The target is a type I restriction modification DNA specificity domain-containing protein from Candidatus Mycoplasma haematobovis.

Target sequence: MKKVTLGEVCKFQTGFWFKPTKYKKSGFPILRIKNIQQGKIYFKNIVFFDPLDYEKNLNKYKIKSNDIVIALSGATAGKIAFNNSDQILFLNTATGRIDPDETRINRRYLYHFLLSKNKELYEMAICGTQPNLYFSSIKNMEIILPSLSEQNRTEQQRY

Starting minibinder sequence: SLLEGLSEEERAELAALAQALAIRLGNADVADRFFDALERLSPSDEQRQQFQQGFAVYEDLDEEDLRRELREKFGGIDFSDAGLDELADAFEAL

Modelled complex:
Amino acid sequence: MKKVTLGEVCKFQTGFWFKPTKYKKSGFPILRIKNIQQGKIYFKNIVFFDPLDYEKNLNKYKIKSNDIVIALSGATAGKIAFNNSDQILFLNTATGRIDPDETRINRRYLYHFLLSKNKELYEMAICGTQPNLYFSSIKNMEIILPSLSEQNRTEQQRY
Amino acid sequence: SLLEGLSEEERAELAALAQALAIRLGNADVADRFFDALERLSPSDEQRQQFQQGFAVYEDLDEEDLRRELREKFGGIDFSDAGLDELADAFEAL
Repeated sequence: MKKVTLGEVCKFQTGFWFKPTKYKKSGFPILRIKNIQQGKIYFKNIVFFDPLDYEKNLNKYKIKSNDIVIALSGATAGKIAFNNSDQILFLNTATGRIDPDETRINRRYLYHFLLSKNKELYEMAICGTQPNLYFSSIKNMEIILPSLSEQNRTEQQRY
Repeated sequence: SLLEGLSEEERAELAALAQALAIRLGNADVADRFFDALERLSPSDEQRQQFQQGFAVYEDLDEEDLRRELREKFGGIDFSDAGLDELADAFEAL
């Protein structure tokens, strides 16, 4: 079976630094580290932004249905979630999105691999003085990558 | 000045903690002034990510924990509303 690094089969996107003084009670939802639990995006007490408060195109920070997100800092560092909803959210600072090259790796296969690595991800985060993960470290993680047909079969059997 | 003798990293940590405290106190003007200071202190993408991720942790601390961190790391600075204004002035003078 073939081993590859995550950097070979994924792209990574970090979040935008939304000003806390501009958080709203309605609008476009912001995904913060507290909204990422293991296996779940937690929407309680979620905050929002108004795009008119910002003069930048923020589309690269979007989280769409089936996107894989990770908390990069704090007590939830290394926690992985999958957006099971149709809700569009936007990555805040210290959150990230992991984008599979779907010509090589099945999205659900990648997701379950990442979920299985929570201890390793957390231990990478606490090597420094503050719990922090960087995609420069995550991209070097190795994954066993069978054929797409094999990956698809594995994910269908999880059901 | 209040910032003399602090490294770039110490100044960034002070600004992040002070911003988080200003937010907890409901002082939006001062909080934005510290946000802007952190942005200026982050010239590279890597430094920006490092400071942004550090702030994300402080954003979750309550006022008591924030004041404890500030006293332990930056004792001698006044973190009253007036003290926060003076600190923001010092960062803006850099």

All structures and binding outcomes here are computed predictions, and none has been measured in an experiment.

The first variant combines p.Phe35Leu, p.Leu38Ile, p.Gln50Arg and p.Glu59Lys. In the binder's second helix, Phe35 rests against target Trp17, Lys19 and Pro20, and Leu38 against Trp17. Gln50, in the third helix, grazes target Tyr134, while loop residue Glu59 hydrogen-bonds to target Tyr23 and forms a salt bridge with Arg32. The model suggests that these edits leave affinity far lower than before. No reliable complex emerges. Placing lysine opposite an arginine is a plausible cause, but the edits cannot be judged separately.

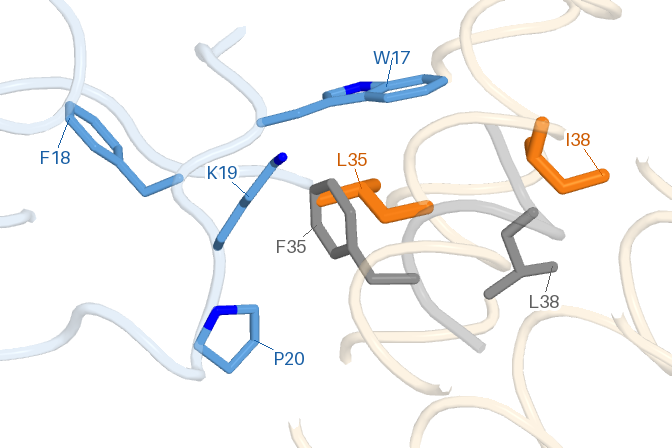
The binder edits p.Phe35Leu and p.Leu38Ile are shown near target Trp17, Phe18, Lys19 and Pro20, with old side chains gray, new ones orange and target residues blue. Here and below, any dashes link polar atoms that lie close in one sampled model; a bond that most other predictions lack is treated as absent in the text.

The edit p.Phe35Asn removes the ring lying against target Trp17, Lys19 and Pro20. In simulations, this variant is predicted to bind less favorably than the parent sequence. Asn35 still touches Trp17 and Lys19, and even hydrogen-bonds to Trp17, but no longer reaches Pro20. The new bond probably cannot make up for losing a broad nonpolar surface.

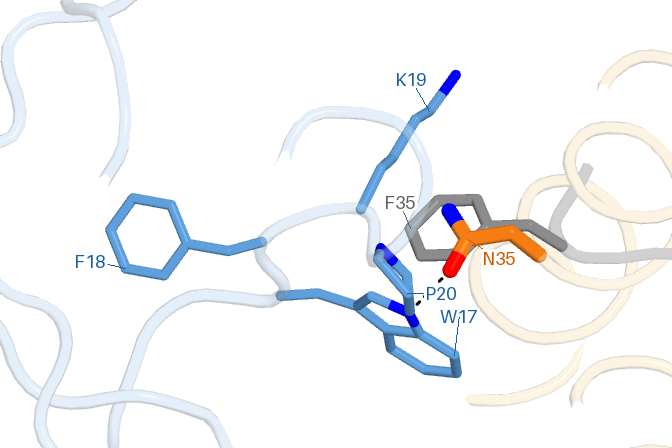
The edit p.Phe35Asn is shown with target Trp17, Phe18, Lys19 and Pro20.

Next, p.Phe35Asn is joined by p.Asp36Asn, p.Tyr58Phe and p.Glu59Asp. Binder Asp36, beside Phe35, forms a salt bridge with target Lys19. Binder Tyr58 brushes target Gln130, and Glu59 engages target Tyr23 and Arg32. With these edits present, the binder's hold is predicted to loosen greatly, and the model cannot place it reliably. The drop exceeds that from p.Phe35Asn alone, so the other edits seem to add harm. Perhaps aspartate is too short to do the job of Glu59.

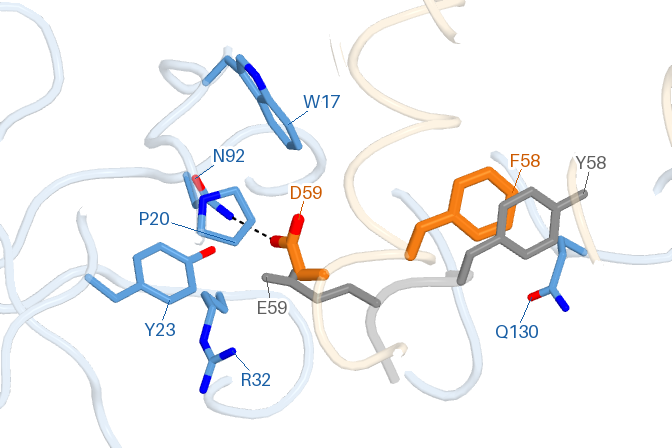
The edits p.Glu59Asp and p.Tyr58Phe are shown with target residues including Tyr23, Arg32 and Gln130.

The edit p.Asp36Ser removes the charge that pairs with target Lys19. Swapping it in is expected to leave a roughly equally good binder, and the parent sequence is kept. Ser36 makes no lasting contact, and binder Gln53 loses a hydrogen bond to target Ser73. The salt bridge apparently adds little, as is common when water can satisfy both charges.

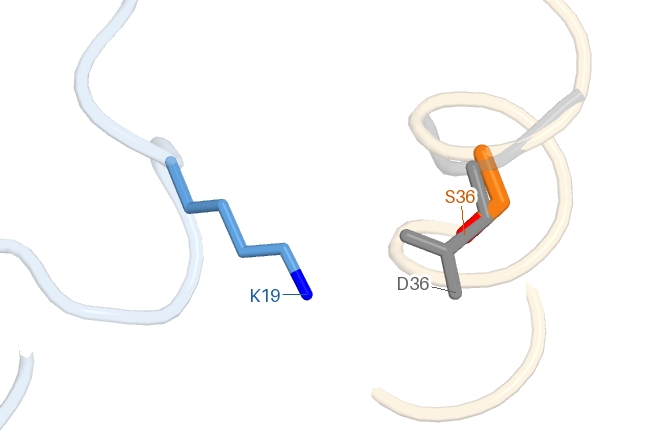
The edit p.Asp36Ser is shown with target Lys19.

With p.Phe35Glu, an acid replaces the ring that covers target Trp17, Lys19 and Pro20. The model suggests that this leaves affinity much lower than before. It finds no dependable binding arrangement. Although Lys19 offers a positive charge, the patch likely needs nonpolar cover, and stripping water from a carboxylate is costly.

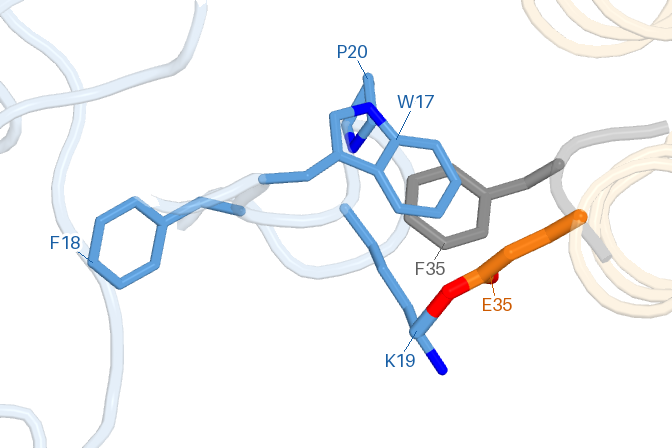
The edit p.Phe35Glu is shown with target Trp17, Phe18, Lys19 and Pro20.

The edit p.Asp36Asn keeps the shape of target Lys19's salt-bridge partner while neutralizing it. In simulations, the variant is predicted to bind about as favorably as the parent sequence, which stays in place. Asn36 only skims Lys19, and the bond from binder Gln53 to target Ser73 again disappears. Serine and asparagine both suggest that this position can do without its charge.

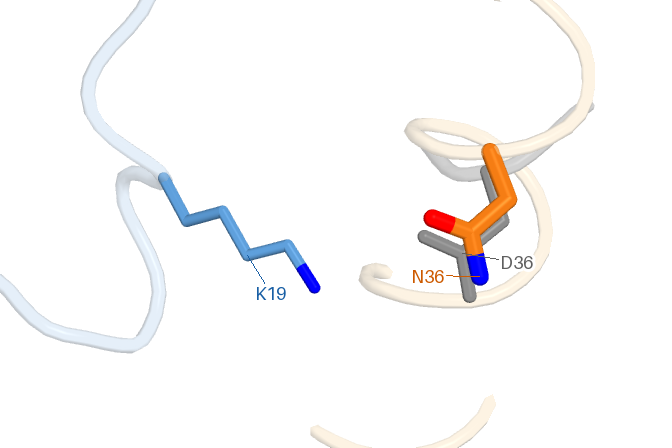
The edit p.Asp36Asn is shown with target Lys19.

In the second helix, p.Asp32Tyr replaces a residue that sits against target Thr21 and hydrogen-bonds to it. With tyrosine there, the hold on the target is predicted to loosen sharply. No credible complex forms. A short carboxylate suits a threonine hydroxyl, whereas a large ring may both break that bond and crowd the site.

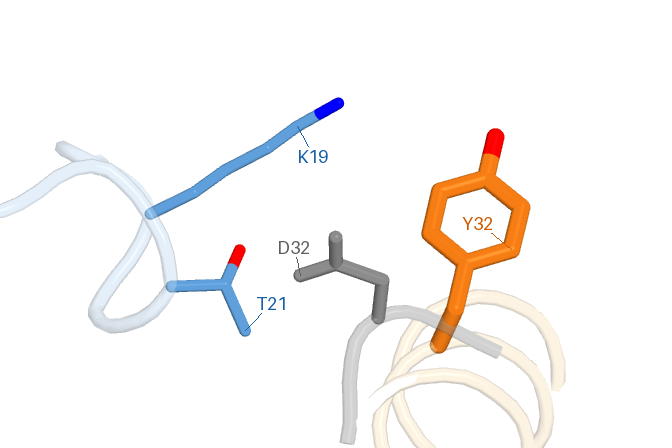
The edit p.Asp32Tyr is shown with target Lys19 and Thr21.

Another variant carries p.Asp32Phe, p.Gln49Ile, p.Ala56Trp and p.Asp60Trp. Besides Asp32 at target Thr21, these alter Gln49, which leans on target Tyr134, Ala56, which lightly touches target Ile33, Thr93 and Ala94, and Asp60, which forms a salt bridge with target Lys34. Swapping them in is expected to leave a far weaker binder. Its position on the target becomes uncertain. The ring at position 32 could be enough, given the tyrosine result, but the tryptophans may also be too bulky.

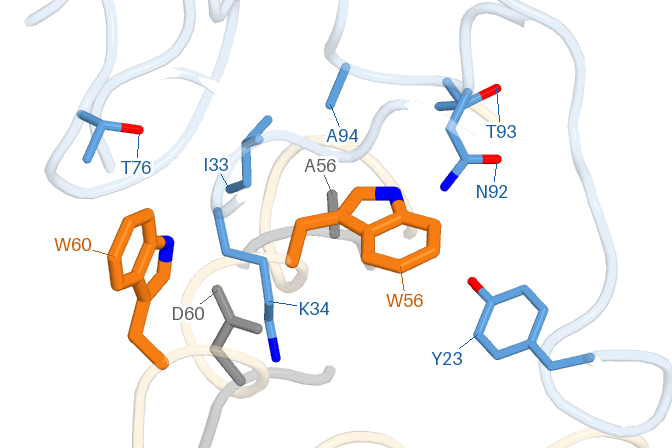
The edits p.Asp60Trp and p.Ala56Trp are shown with target residues including Ile33, Lys34, Thr93 and Ala94.

The edit p.Glu59Arg reverses the charge of the loop residue bound to target Tyr23 and Arg32. The model suggests that this leaves affinity far below that of the parent sequence. No trustworthy arrangement is found. Repulsion from Arg32 in place of attraction, together with the loss of an acceptor for Tyr23, is the likely reason.

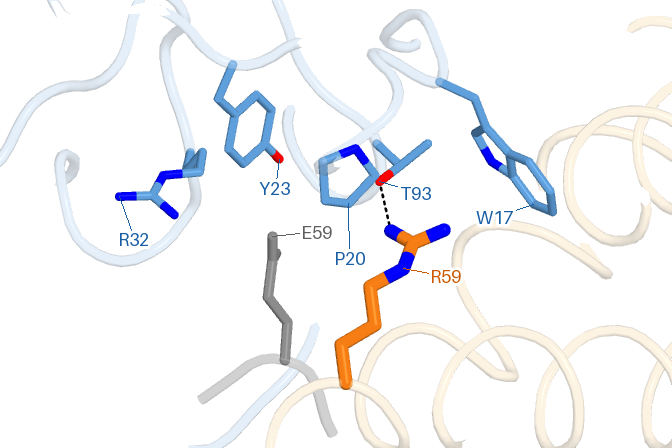
The edit p.Glu59Arg is shown with target residues including Tyr23 and Arg32.

In the third helix, p.Phe55Tyr adds a hydroxyl to a ring resting on target Pro20. In simulations, this variant is predicted to bind more favorably, and it becomes the parent sequence. Tyr55 keeps the Pro20 contact, while binder Gln53 gives up a hydrogen bond to target Ser73. The hydroxyl has no evident partner, so the contacts do not explain the gain.

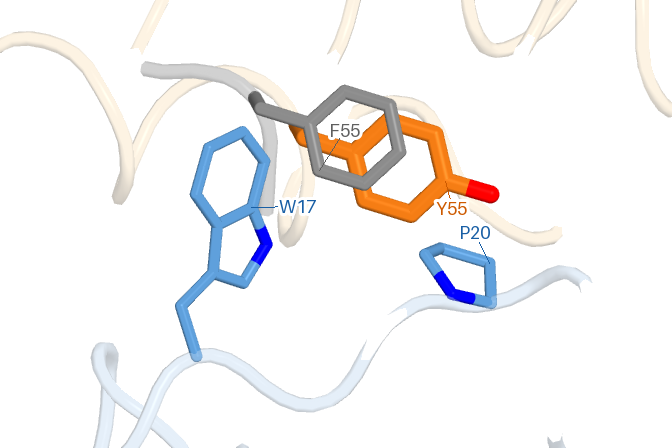
The edit p.Phe55Tyr is shown with target Trp17 and Pro20.

The edit p.Gln53Val shortens a third-helix residue that now touches target Leu72, Ser73 and Ala94, with hydrogen bonds to the Leu72 backbone, to Asn132 and, through its own backbone, to Ser73. With valine present, the binder's grip is predicted to stay much the same, and the edit is not kept. Val53 lies against target Ser73 and Gln130. Binder Phe35 gains target Phe18, and binder Glu46 gains target Tyr134 and Ser136, while Glu59 lets go of target Tyr23. These gains and losses may roughly cancel.

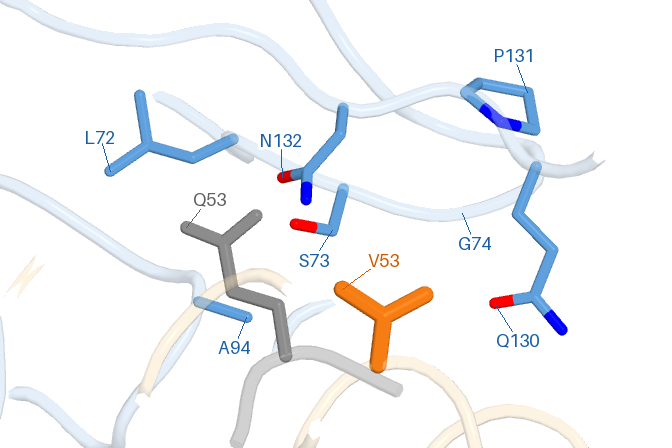
The edit p.Gln53Val is shown with target residues including Leu72, Ser73, Gln130 and Asn132.

With p.Glu59Phe, a nonpolar ring replaces the acid that engages target Tyr23 and Arg32. The swap is expected to leave a much weaker binder. Phe59 merely grazes target Pro20, and binder Tyr55 and Glu39 slip off target Pro20 and Trp17, respectively. Since a neutral residue also does badly, losing the acid seems damaging even without charge repulsion.

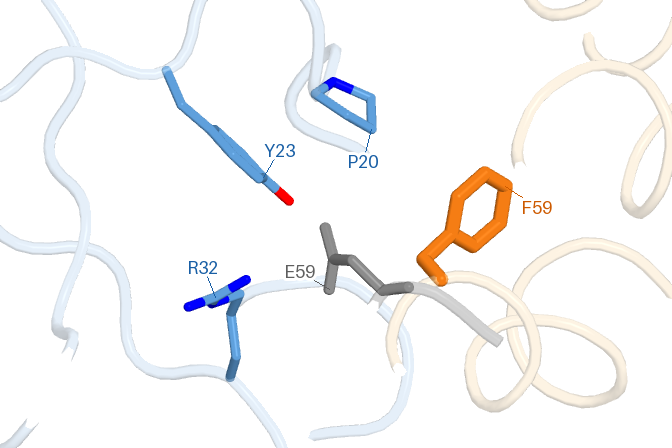
The edit p.Glu59Phe is shown with target Pro20, Tyr23 and Arg32.

The edit p.Gln47Glu puts a charge on a third-helix residue with no persistent target contact. The model suggests that it leaves affinity higher than before, and it joins p.Phe55Tyr in the parent sequence. Glu47 also stays clear of the target, but the backbone of binder Gln50 gains a hydrogen bond to target Asn132. The benefit may be indirect, through the seating of the helix or attraction to a lysine-rich target.

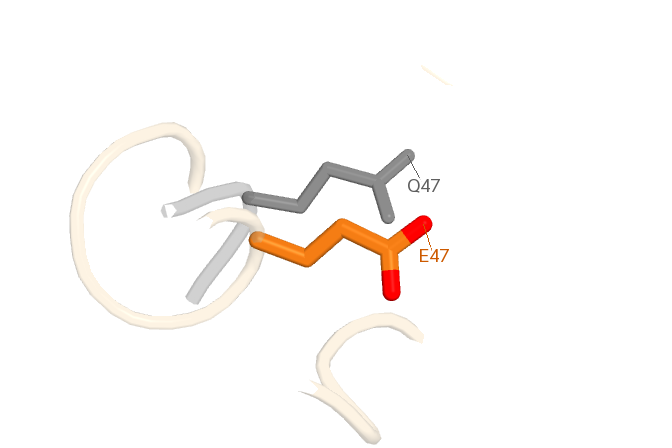
The edit p.Gln47Glu is shown with no target residue close enough to be drawn.

The edit p.Gln53Trp enlarges the residue that touches target Ala94 and hydrogen-bonds with Leu72, Ser73 and Asn132. In simulations, this variant is predicted to bind less favorably than the parent sequence. Trp53 spreads across all of these and hydrogen-bonds to target Thr93, and binder Glu46 reaches target Tyr134. However, binder Gln50 loses its bond to target Asn132, Glu59 loses its bond to target Tyr23, and Tyr55 leaves target Trp17. In this setting, the large ring seems to fit at its neighbors' expense.

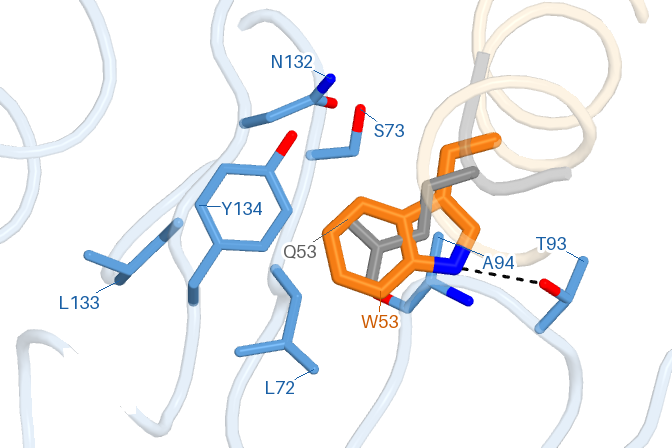
The edit p.Gln53Trp is shown with target residues including Leu72, Ser73, Thr93, Ala94 and Asn132.

The next variant brings together p.Gln19Val, p.Ile23Tyr, p.Asp32Ile and p.Gln49Met. In the binder's first helix, Gln19 skims target Trp17 and Pro20, and Ile23 rests on Pro20. Binder Asp32 bonds to target Thr21, and Gln49 touches target Thr14 and Tyr134. With these edits, the hold is predicted to loosen greatly. Val19 and Met49 make no stable contact, while Tyr23 and Ile32 of the binder only brush target Thr21. Binder Ala28 leaves Thr21, and target Lys19 trades binder Asp36 for Glu39. The interface appears to shift, though no single edit can be blamed.

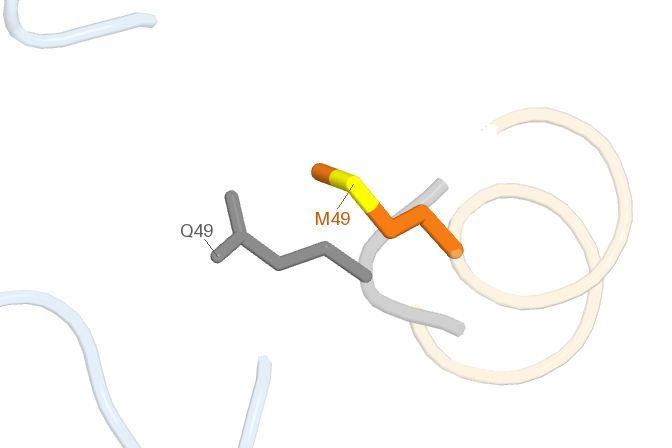
The edit p.Gln49Met is shown with the old binder overlaid on the new pose and no target residue near enough to be drawn.

Then come p.Ala28Arg, p.Gln52Glu, p.Gln53Met and p.Glu59Phe together. Binder Ala28 sits against target Thr21, and Gln52 against target Trp17. Gln53 bonds with target Leu72, Ser73 and Asn132, and Glu59 with target Tyr23 and Arg32. Swapping in this set is expected to leave a far weaker binder. The model settles on no convincing complex. Because p.Glu59Phe is already very damaging alone, little can be learned about the other edits.

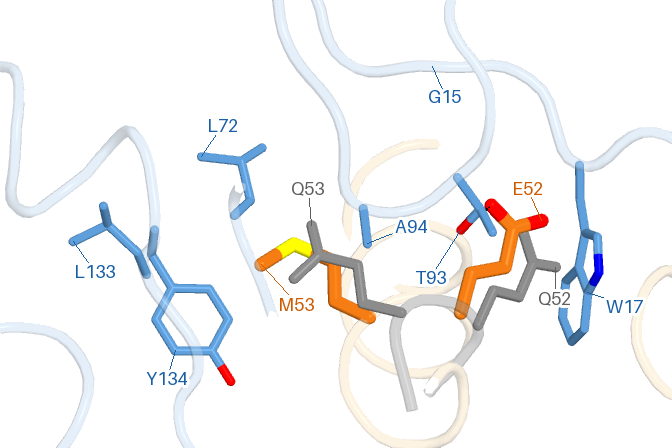
The edits p.Gln53Met and p.Gln52Glu are shown with target residues including Trp17, Leu72, Thr93 and Ala94.

A further variant combines p.Leu25Gln, p.Gln53Trp, p.Tyr55Val and p.Glu63Asp. Binder Leu25 and Glu63, in the first and fourth helices, make no sustained target contact. Gln53 bonds with target Leu72, Ser73 and Asn132, and Tyr55 rests on target Trp17 and Pro20. The model suggests that these edits leave affinity higher than before, and all are carried forward. Gln25 and Asp63 remain out of contact. Trp53 now lies against target Gln130 and Asn132, and Val55 against target Trp17 and Thr93. Binder Arg48 reaches Trp17 as Leu38 leaves it, Ile23 gains target Thr21, and the Gln49 backbone bonds to Asn132. Since p.Gln53Trp alone is unfavorable, context matters. The smaller Val55 may let the helix settle differently around the tryptophan, but no variant isolates that pairing.

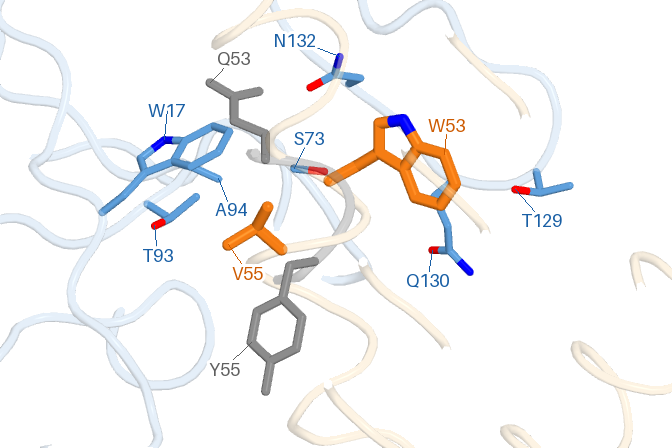
The edits p.Gln53Trp and p.Tyr55Val are shown with target residues including Trp17, Thr93, Gln130 and Asn132.

This last variant is the best overall, with a confidently modelled interface and far better predicted binding than the starting design. It differs from the start by p.Leu25Gln, p.Gln47Glu, p.Gln53Trp, p.Phe55Val and p.Glu63Asp.

Final sequence: SLLEGLSEEERAELAALAQALAIRQGNADVADRFFDALERLSPSDEERQQFQWGVAVYEDLDDEDLRRELREKFGGIDFSDAGLDELADAFEAL

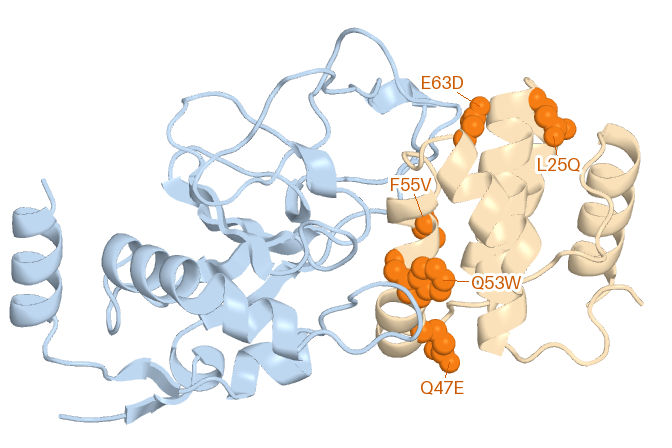
The whole final complex is shown with the target pale blue, the binder pale orange and the side chains that differ from the start as orange spheres.

For this target, the predictions favor an interface carried by binder positions 35, 59 and 32. Position 35 does best with phenylalanine covering the target loop from Trp17 to Pro20, and asparagine or especially glutamate there is unfavorable. Position 59 calls for glutamate facing target Arg32 and Tyr23, since every variant that replaces it fares badly. Position 32 favors a small hydrogen-bonding residue such as aspartate beside target Thr21, and bulky rings there are best avoided.

Other positions allow more freedom. Binder Asp36 can lose its salt bridge at little predicted cost, whereas the bridge from Asp60 to target Lys34 persists in the best design but is never tested alone. Glutamate is favored over glutamine at position 47, despite making no direct contact. Positions 53 and 55 are best chosen together: the predictions favor tryptophan against target Gln130 and Asn132 with valine against target Trp17 and Thr93, in the company of binder Gln25 and Asp63, and they disfavor adding that tryptophan alone beside Tyr55.